An aspartate, flanked by a methionine and an isoleucine, places a negative charge in an otherwise oily stretch of helix on the target, the cellobiose-specific IIA component of the PTS system from Erysipelotrichaceae.

The target sequence: MNEVDLTQKIEQRLLMIVAHAGDANAKVFDAIDEYESGDTERAYAILDEAQKELLIAHRSQYELMNEEAQGEEIVPSILMIHAMDICMNAANSIQYTKRLIALLETKK

The starting design, a 71-residue minibinder: SYAESVRIAERMVDMHERTLGLYQRLARMVRRAGNEDALKLAQELVVMQRGHVAVARAWRKKARQELAEHS

Predicted structure:
């Protein structure tokens, strides 16, 4: 695969990561809506769906890394670093929302 | 490309600003509940996320400057 084709493949995978991370983050807002309406079980189910959406983004990252490792050097670009940051931001929003809901549910 | 770097940086800012709004909403939720430990955590997330927004905005500014310098 020549350098132009690899660059286009990386950019497409980065756009997929951004799209799935955005969808996952939007689901976190939906989960908060359900929690505030009193449906805690639905809120957790939506947070689980958000985490599954984020796993799709992670698989795209693994596929890119595996392809580059098979015969080419892996050199992270600024675009790859930014996409990873967006993905971690979505992951943190899921985990911290779960944490806060758990604290509220653990009353004494 | 420089144009693609700007587009990704703009999405990075958008995502971090949306997450700041999320943490601010969570802080309001836990304040209504009266849970002081949860409120302290939520307020720390807001402070942390404001920092992430500032960094993302700095990257967007740098990306835009580099596009302008190479256009």
């Amino acid at each position: 695969m020549n350098e132009v084709d690899l660059t286009q493949k990386i950019e497409q995978r980065l756009l997929m990561i951004v799209a799935h991370a955005g969808d996952a983050n939007a689901k976190v807002f939906d989960a908060i809506d359900e929690y505030e309406s009193g449906d805690t079980e639905r809120a957790y189910a939506i947070l689980d769906e958000a985490q599954k959406e984020l796993l799709i983004a992670h698989r795209s990252q693994y596929e890119l890394m595996n392809e580059e490792a098979q015969g080419e050097e892996i050199v992270p670009s600024i675009l790859m670093i930014h996409a990873m940051d967006i993905c971690m931001n979505a992951a943190n929003s899921i985990q911290y929302t779960k944490r806060l809901i758990a604290l509220l549910e653990t009353k004494k | 490309s420089y144009a693609e770097s700007v587009r990704i940086a703009e999405r990075m800012v958008d995502m971090h600003e949306r997450t700041l709004g999320l943490y601010q909403r969570l802080a309001r939720m836990v304040r209504r509940a009266g849970n002081e430990d949860a409120l302290k955590l939520a307020q720390e997330l807001v402070v942390m996320q404001r920092g992430h927004v500032a960094v993302a905005r700095a990257w967007r500014k740098k990306a835009r400057q580099e596009l302008a310098e190479h256009s």

All structures and outcomes here come from computation, with nothing measured by experiment. Each candidate is made from the running best, initially the starting design, and compared with it.

Does the W59R candidate show enhanced predicted affinity over the starting design?

Result: Yes, greatly enhanced. With Trp59 in its second helix, the binder has no reliably modelled placement; with Arg59 it finds one, though the arginine only grazes the target's Asp85. Opposite charges or the removal of a bulky ring may help, but so faint a contact hardly explains the gain. W59R is carried forward.

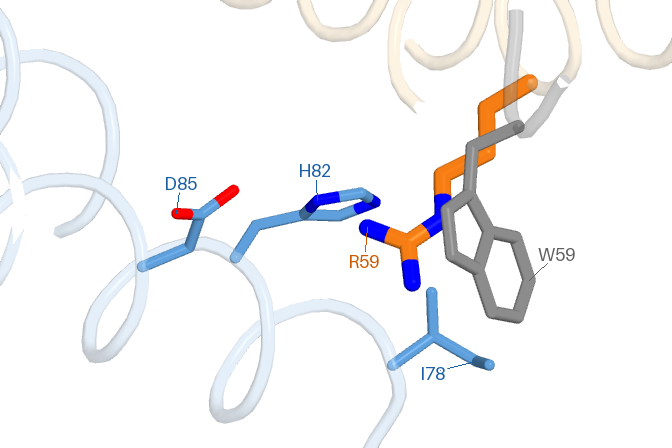
W59R is shown near target Ile78, His82 and Asp85, with the old side chain gray, the new one orange and target residues blue. The close-ups each come from a single predicted structure, whose polar contacts are dashed; some don't hold up in repeat predictions, and the text doesn't count them.

What is the call on L26V: keep, cut, or indifferent?

Result: Cut; predicted binding worsens. Leu26, in the binder's first helix, rests against the target's Ile32, Thr97 and Leu100. Valine reaches only Ile32, which suggests that it underfills this largely nonpolar patch.

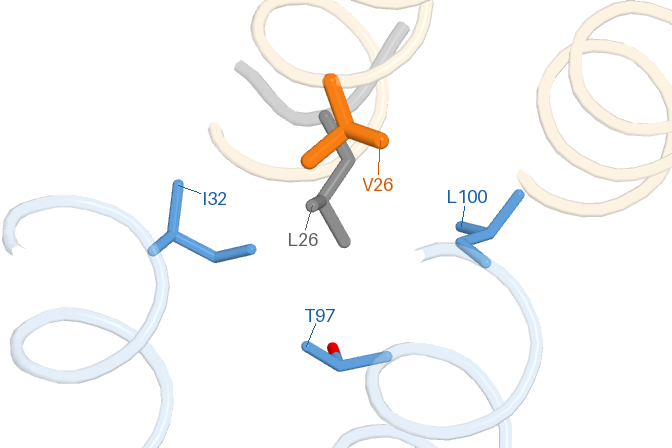
L26V is shown with target Ile32, Thr97 and Leu100.

Does A42V improve predicted binding?

Result: No, it makes it worse. Either side chain meets the target's Leu100 from the second helix, but with valine the first helix loses contacts with target Leu14, Ser93 and Thr97. The added bulk may nudge the binder out of position.

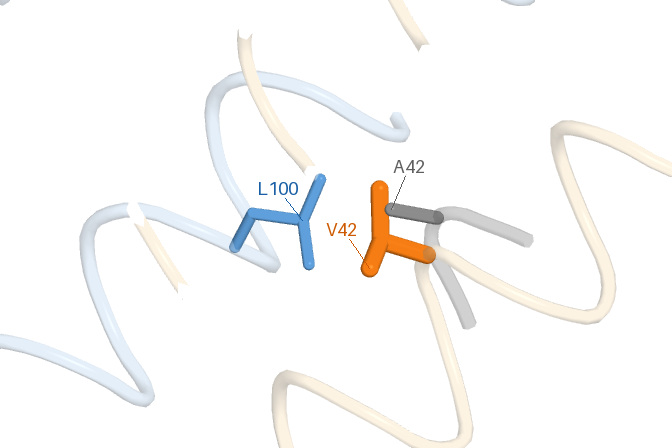
A42V appears beside target Leu100.

Is the Y23S/L26F candidate a predicted improvement over the running best?

Result: No, it is a large step backward. The binder's Tyr23 hydrogen-bonds to the backbone of target Ser93, and its Leu26 fits against target Ile32, Thr97 and Leu100; once both change, no dependable complex emerges. The lost tyrosine, crowding by phenylalanine, or both could be responsible.

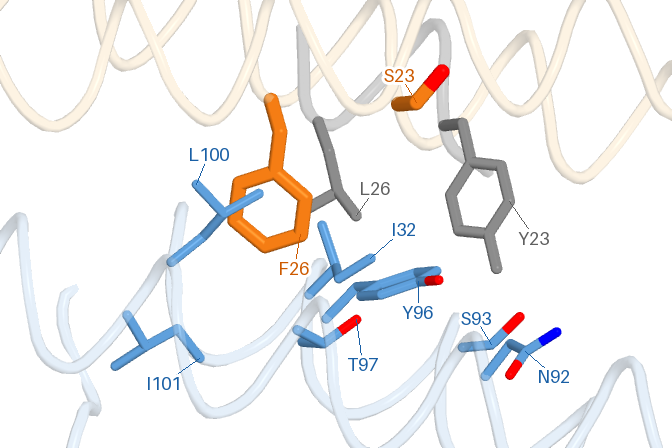
Y23S/L26F is shown among target residues including Ile32, Ser93, Tyr96 and Leu100.

If the binder carried L22I/N35D, would its modelled binding get stronger?

Result: No, it would stay about the same. In the first helix, Ile22 keeps target Val28 and Phe29 but trades Ile32 and Ser93 for Asn25. In the loop, Asp35 gives up a hydrogen bond to the backbone of target Leu103 and forms a salt bridge with Lys107. These exchanges may cancel, and neither edit is kept.

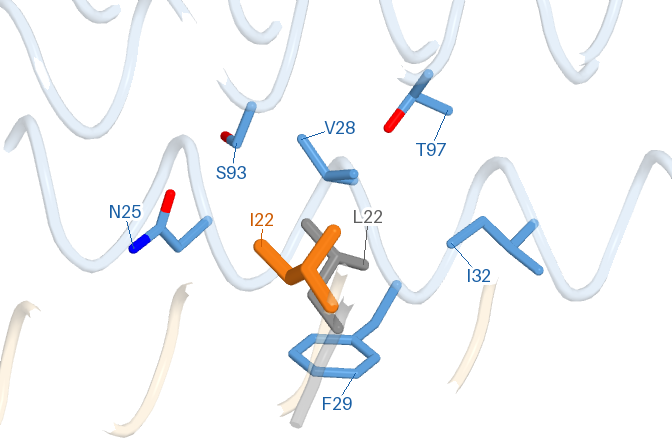
L22I is shown with target Asn25, Val28, Phe29, Ile32 and Ser93.

Does the R11E candidate show enhanced predicted affinity?

Result: Yes, enhanced. Arg11 in the first helix skims the target's Leu15 and Val18, whereas Glu11 lightly touches His82. Nearby, binder Ile8 moves from target Leu14 to Ile78 and Leu79, and binder Met15 gains target Asp85. The benefit may come from this reseating of the helix. R11E joins the running best.

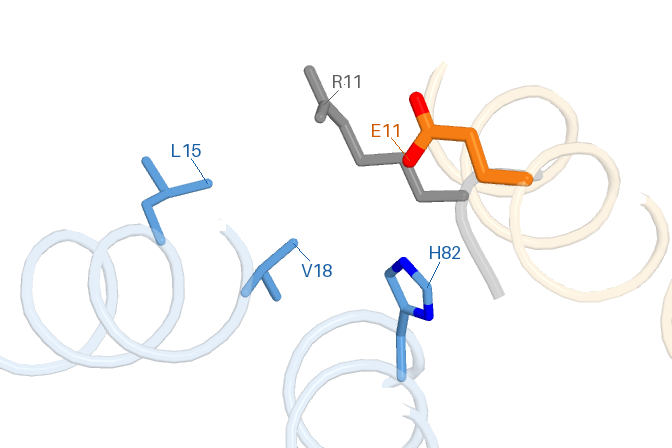
R11E appears with target Leu15, Val18 and His82.

What is the call on H16T/L22M: keep, cut, or indifferent?

Result: Cut; predicted binding worsens sharply. His16 in the first helix hydrogen-bonds to the target's Asp85, while the shorter Thr16 finds no lasting partner. Met22 adds target Val28 and Ser93 to Phe29 and Ile32. The lost hydrogen bond is a plausible cause, although neither edit is tested alone.

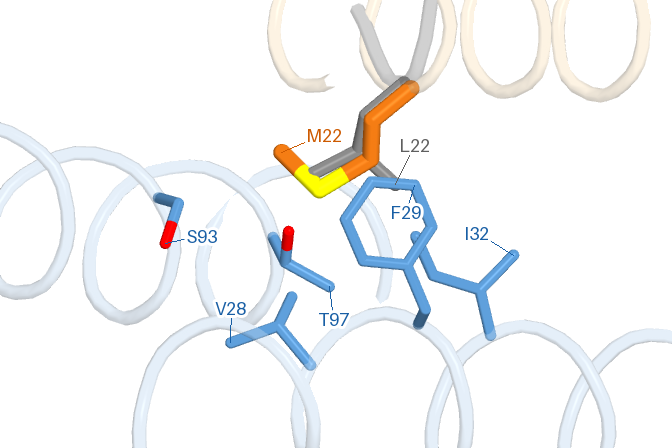
L22M is shown with target Val28, Phe29, Ile32 and Ser93.

Does M12R improve computed binding?

Result: No, it makes it worse. Like Met12, the arginine lies against the target's His82 and Asp85, and it adds a salt bridge to Asp85. However, binder His16, one helical turn away, stops packing against that aspartate, so the new pairing may disturb a more useful arrangement.

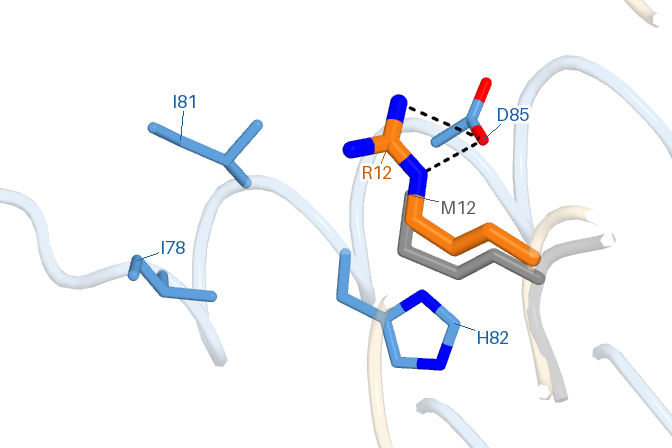
M12R appears with target Ile78, Ile81, His82 and Asp85.

Is the Y23A candidate a predicted improvement over the running best?

Result: No, it is on par. Alanine loses the tyrosine's contact with target Ser93, while binder Met48 gains target Asn92 and Tyr96, perhaps compensating. The ring seems dispensable in this background, but Tyr23 stays.

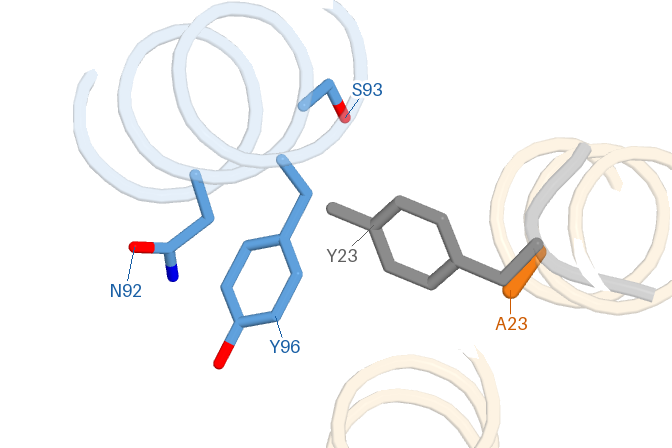
Y23A is shown with target Asn92, Ser93 and Tyr96.

If the binder carried L26I, would its predicted binding get stronger?

Result: No, it would stay about the same. Isoleucine matches leucine in size and touches the same target residues, Ile32 and Leu100, which probably explains the tie despite some lost packing along the second helix. The running best is unchanged.

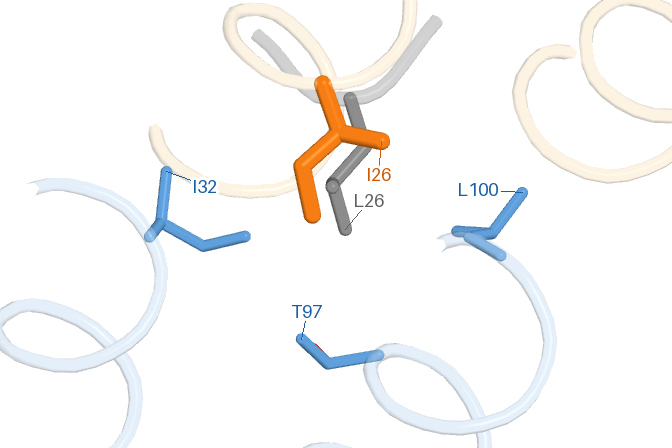
L26I appears with target Ile32, Thr97 and Leu100.

Does the S5L/M15V candidate show enhanced predicted affinity?

Result: No, greatly diminished. Met15 in the first helix stretches across the target's Asp85, Ile86 and Asn89, whereas valine reaches only Ile86. Leu5 loses serine's faint contact with target Ile78, and binder Ile8 leaves that residue too. Methionine's reach may matter, but the two edits cannot be separated.

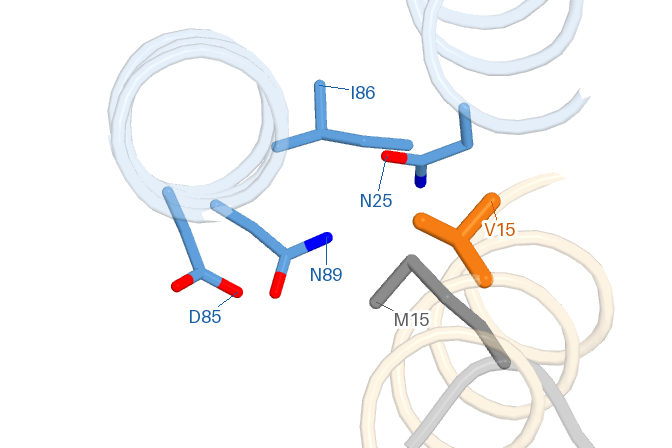
M15V is shown with target Asn25, Asp85, Ile86 and Asn89.

What is the call on L26V/V30A: keep, cut, or indifferent?

Result: Keep; predicted binding improves. Val26 holds both target Ile32 and Leu100 this time. A turn along the helix, Ala30 only brushes target Leu104, which Val30 pressed against, and binder Asn35 and Ala38 now pack there. The smaller pair may let the loop region settle closer. L26V alone was worse before R11E, so context appears to matter, though V30A is not tested by itself. Both edits are carried forward.

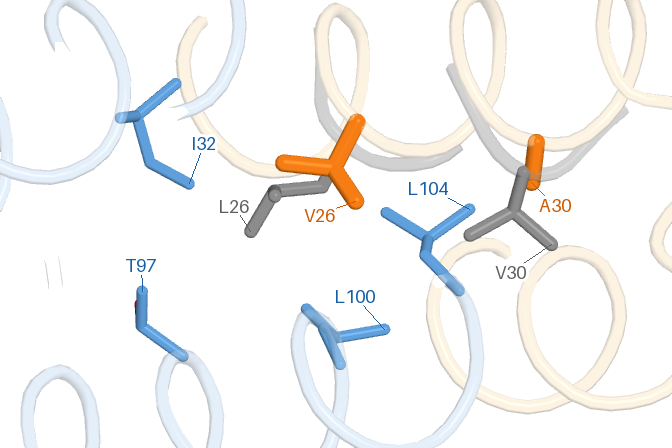
L26V/V30A appears with target Ile32, Thr97, Leu100 and Leu104.

Does L41M improve modelled binding?

Result: No, it is roughly neutral. Leu41 in the second helix sits against the target's Arg99, Leu100 and Leu103; methionine keeps these and adds Tyr96. Either nonpolar chain seems to cover the patch adequately, and leucine remains.

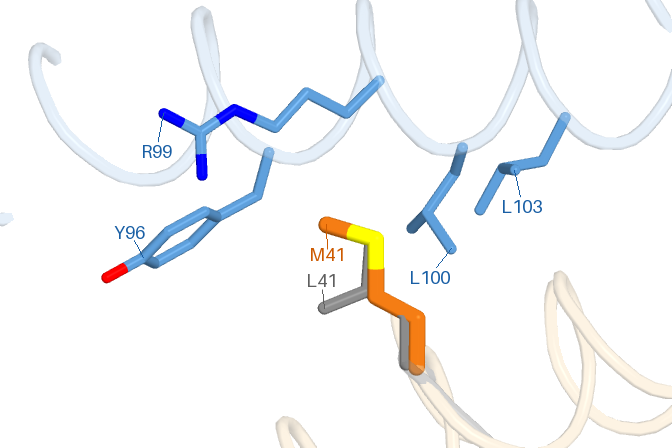
L41M is shown with target Tyr96, Arg99, Leu100 and Leu103.

Is the R32K/E44Q candidate a predicted improvement over the running best?

Result: No, it is on par. Lys32, late in the first helix, loses arginine's salt bridge with target Glu36, while binder position 44 makes no consistent contact either way. That bridge may contribute little, and neither edit is retained.

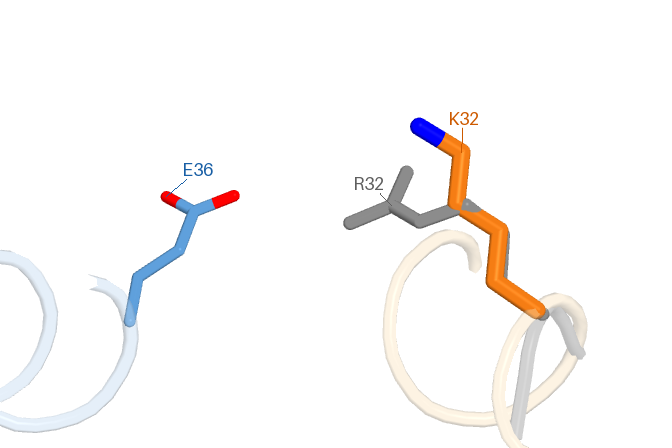
R32K appears beside target Glu36.

If the binder carried A30L/L41R, would its computed binding get stronger?

Result: No, it would weaken severely. The binder can no longer be placed with confidence, so there are no new contacts to interpret. Leu30 might crowd the target's Leu104, and Arg41 would bring positive charge to target Arg99 and the oily Leu100 and Leu103. Either could be at fault.

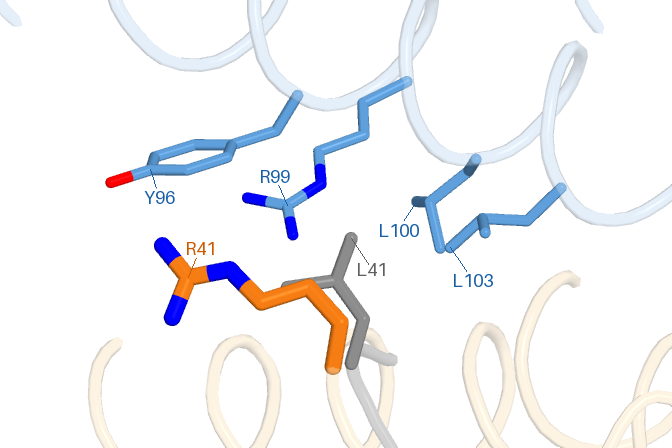
L41R is laid onto the earlier design's pose beside target Tyr96, Arg99, Leu100 and Leu103.

Does the R59H candidate show enhanced predicted affinity?

Result: No, comparable. Arg59 by now rests against the target's Ile81, while histidine makes no persistent contact. The tie suggests that the gain from W59R owes more to removing tryptophan than to any arginine contact. Arg59 stays.

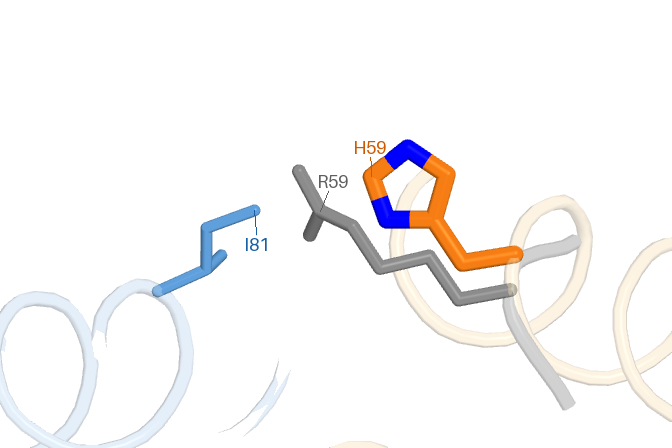
R59H is shown with target Ile81.

The overall best is the R11E/L26V/V30A/W59R design, which forms a confidently modelled interface and is predicted to bind far better than the start.

Its sequence: SYAESVRIAEEMVDMHERTLGLYQRVARMARRAGNEDALKLAQELVVMQRGHVAVARARRKKARQELAEHS

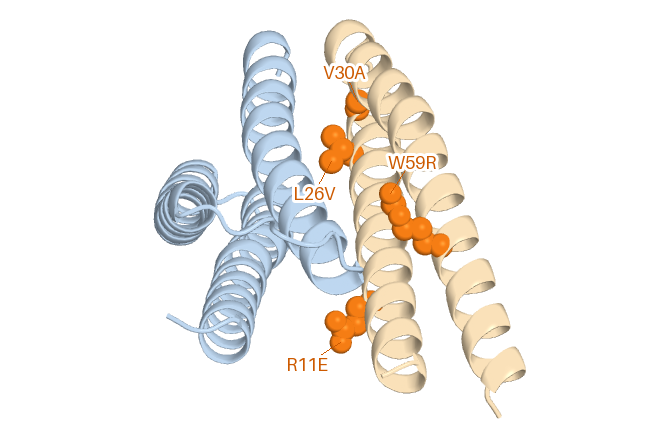
The whole final complex shows the target in pale blue and the binder in pale orange, with side chains that differ from the start as orange spheres.

The predictions favor a binder whose first helix surrounds the target's Asp85 with long, flexible methionines at 12 and 15 and a hydrogen-bonding histidine at 16. On either side, binder Ile8 covers target Ile78, Leu79 and His82, and binder Thr19 hydrogen-bonds to target Asn89. Farther along, aliphatic side chains at binder positions 22, 26, 41 and 45 suit the patch formed by target Phe29, Ile32, Tyr96, Leu100 and Leu103. Small residues are favored nearby: Ala30 paired with Val26, and Ala42.

Binder Arg25, Arg32 and Asp37 add salt bridges to target Asp33, Glu36 and Lys107, though the one from Arg32 appears expendable. Glutamate fares better than arginine at 11, and either arginine or histidine serves at 59. The predictions argue against Trp59, Arg12 and Val42 in the binder, and against Val26 while Val30 and Arg11 remain. They also strongly disfavor the paired edits that shorten His16 or Met15, put phenylalanine at 26, or combine bulk at 30 with positive charge at 41.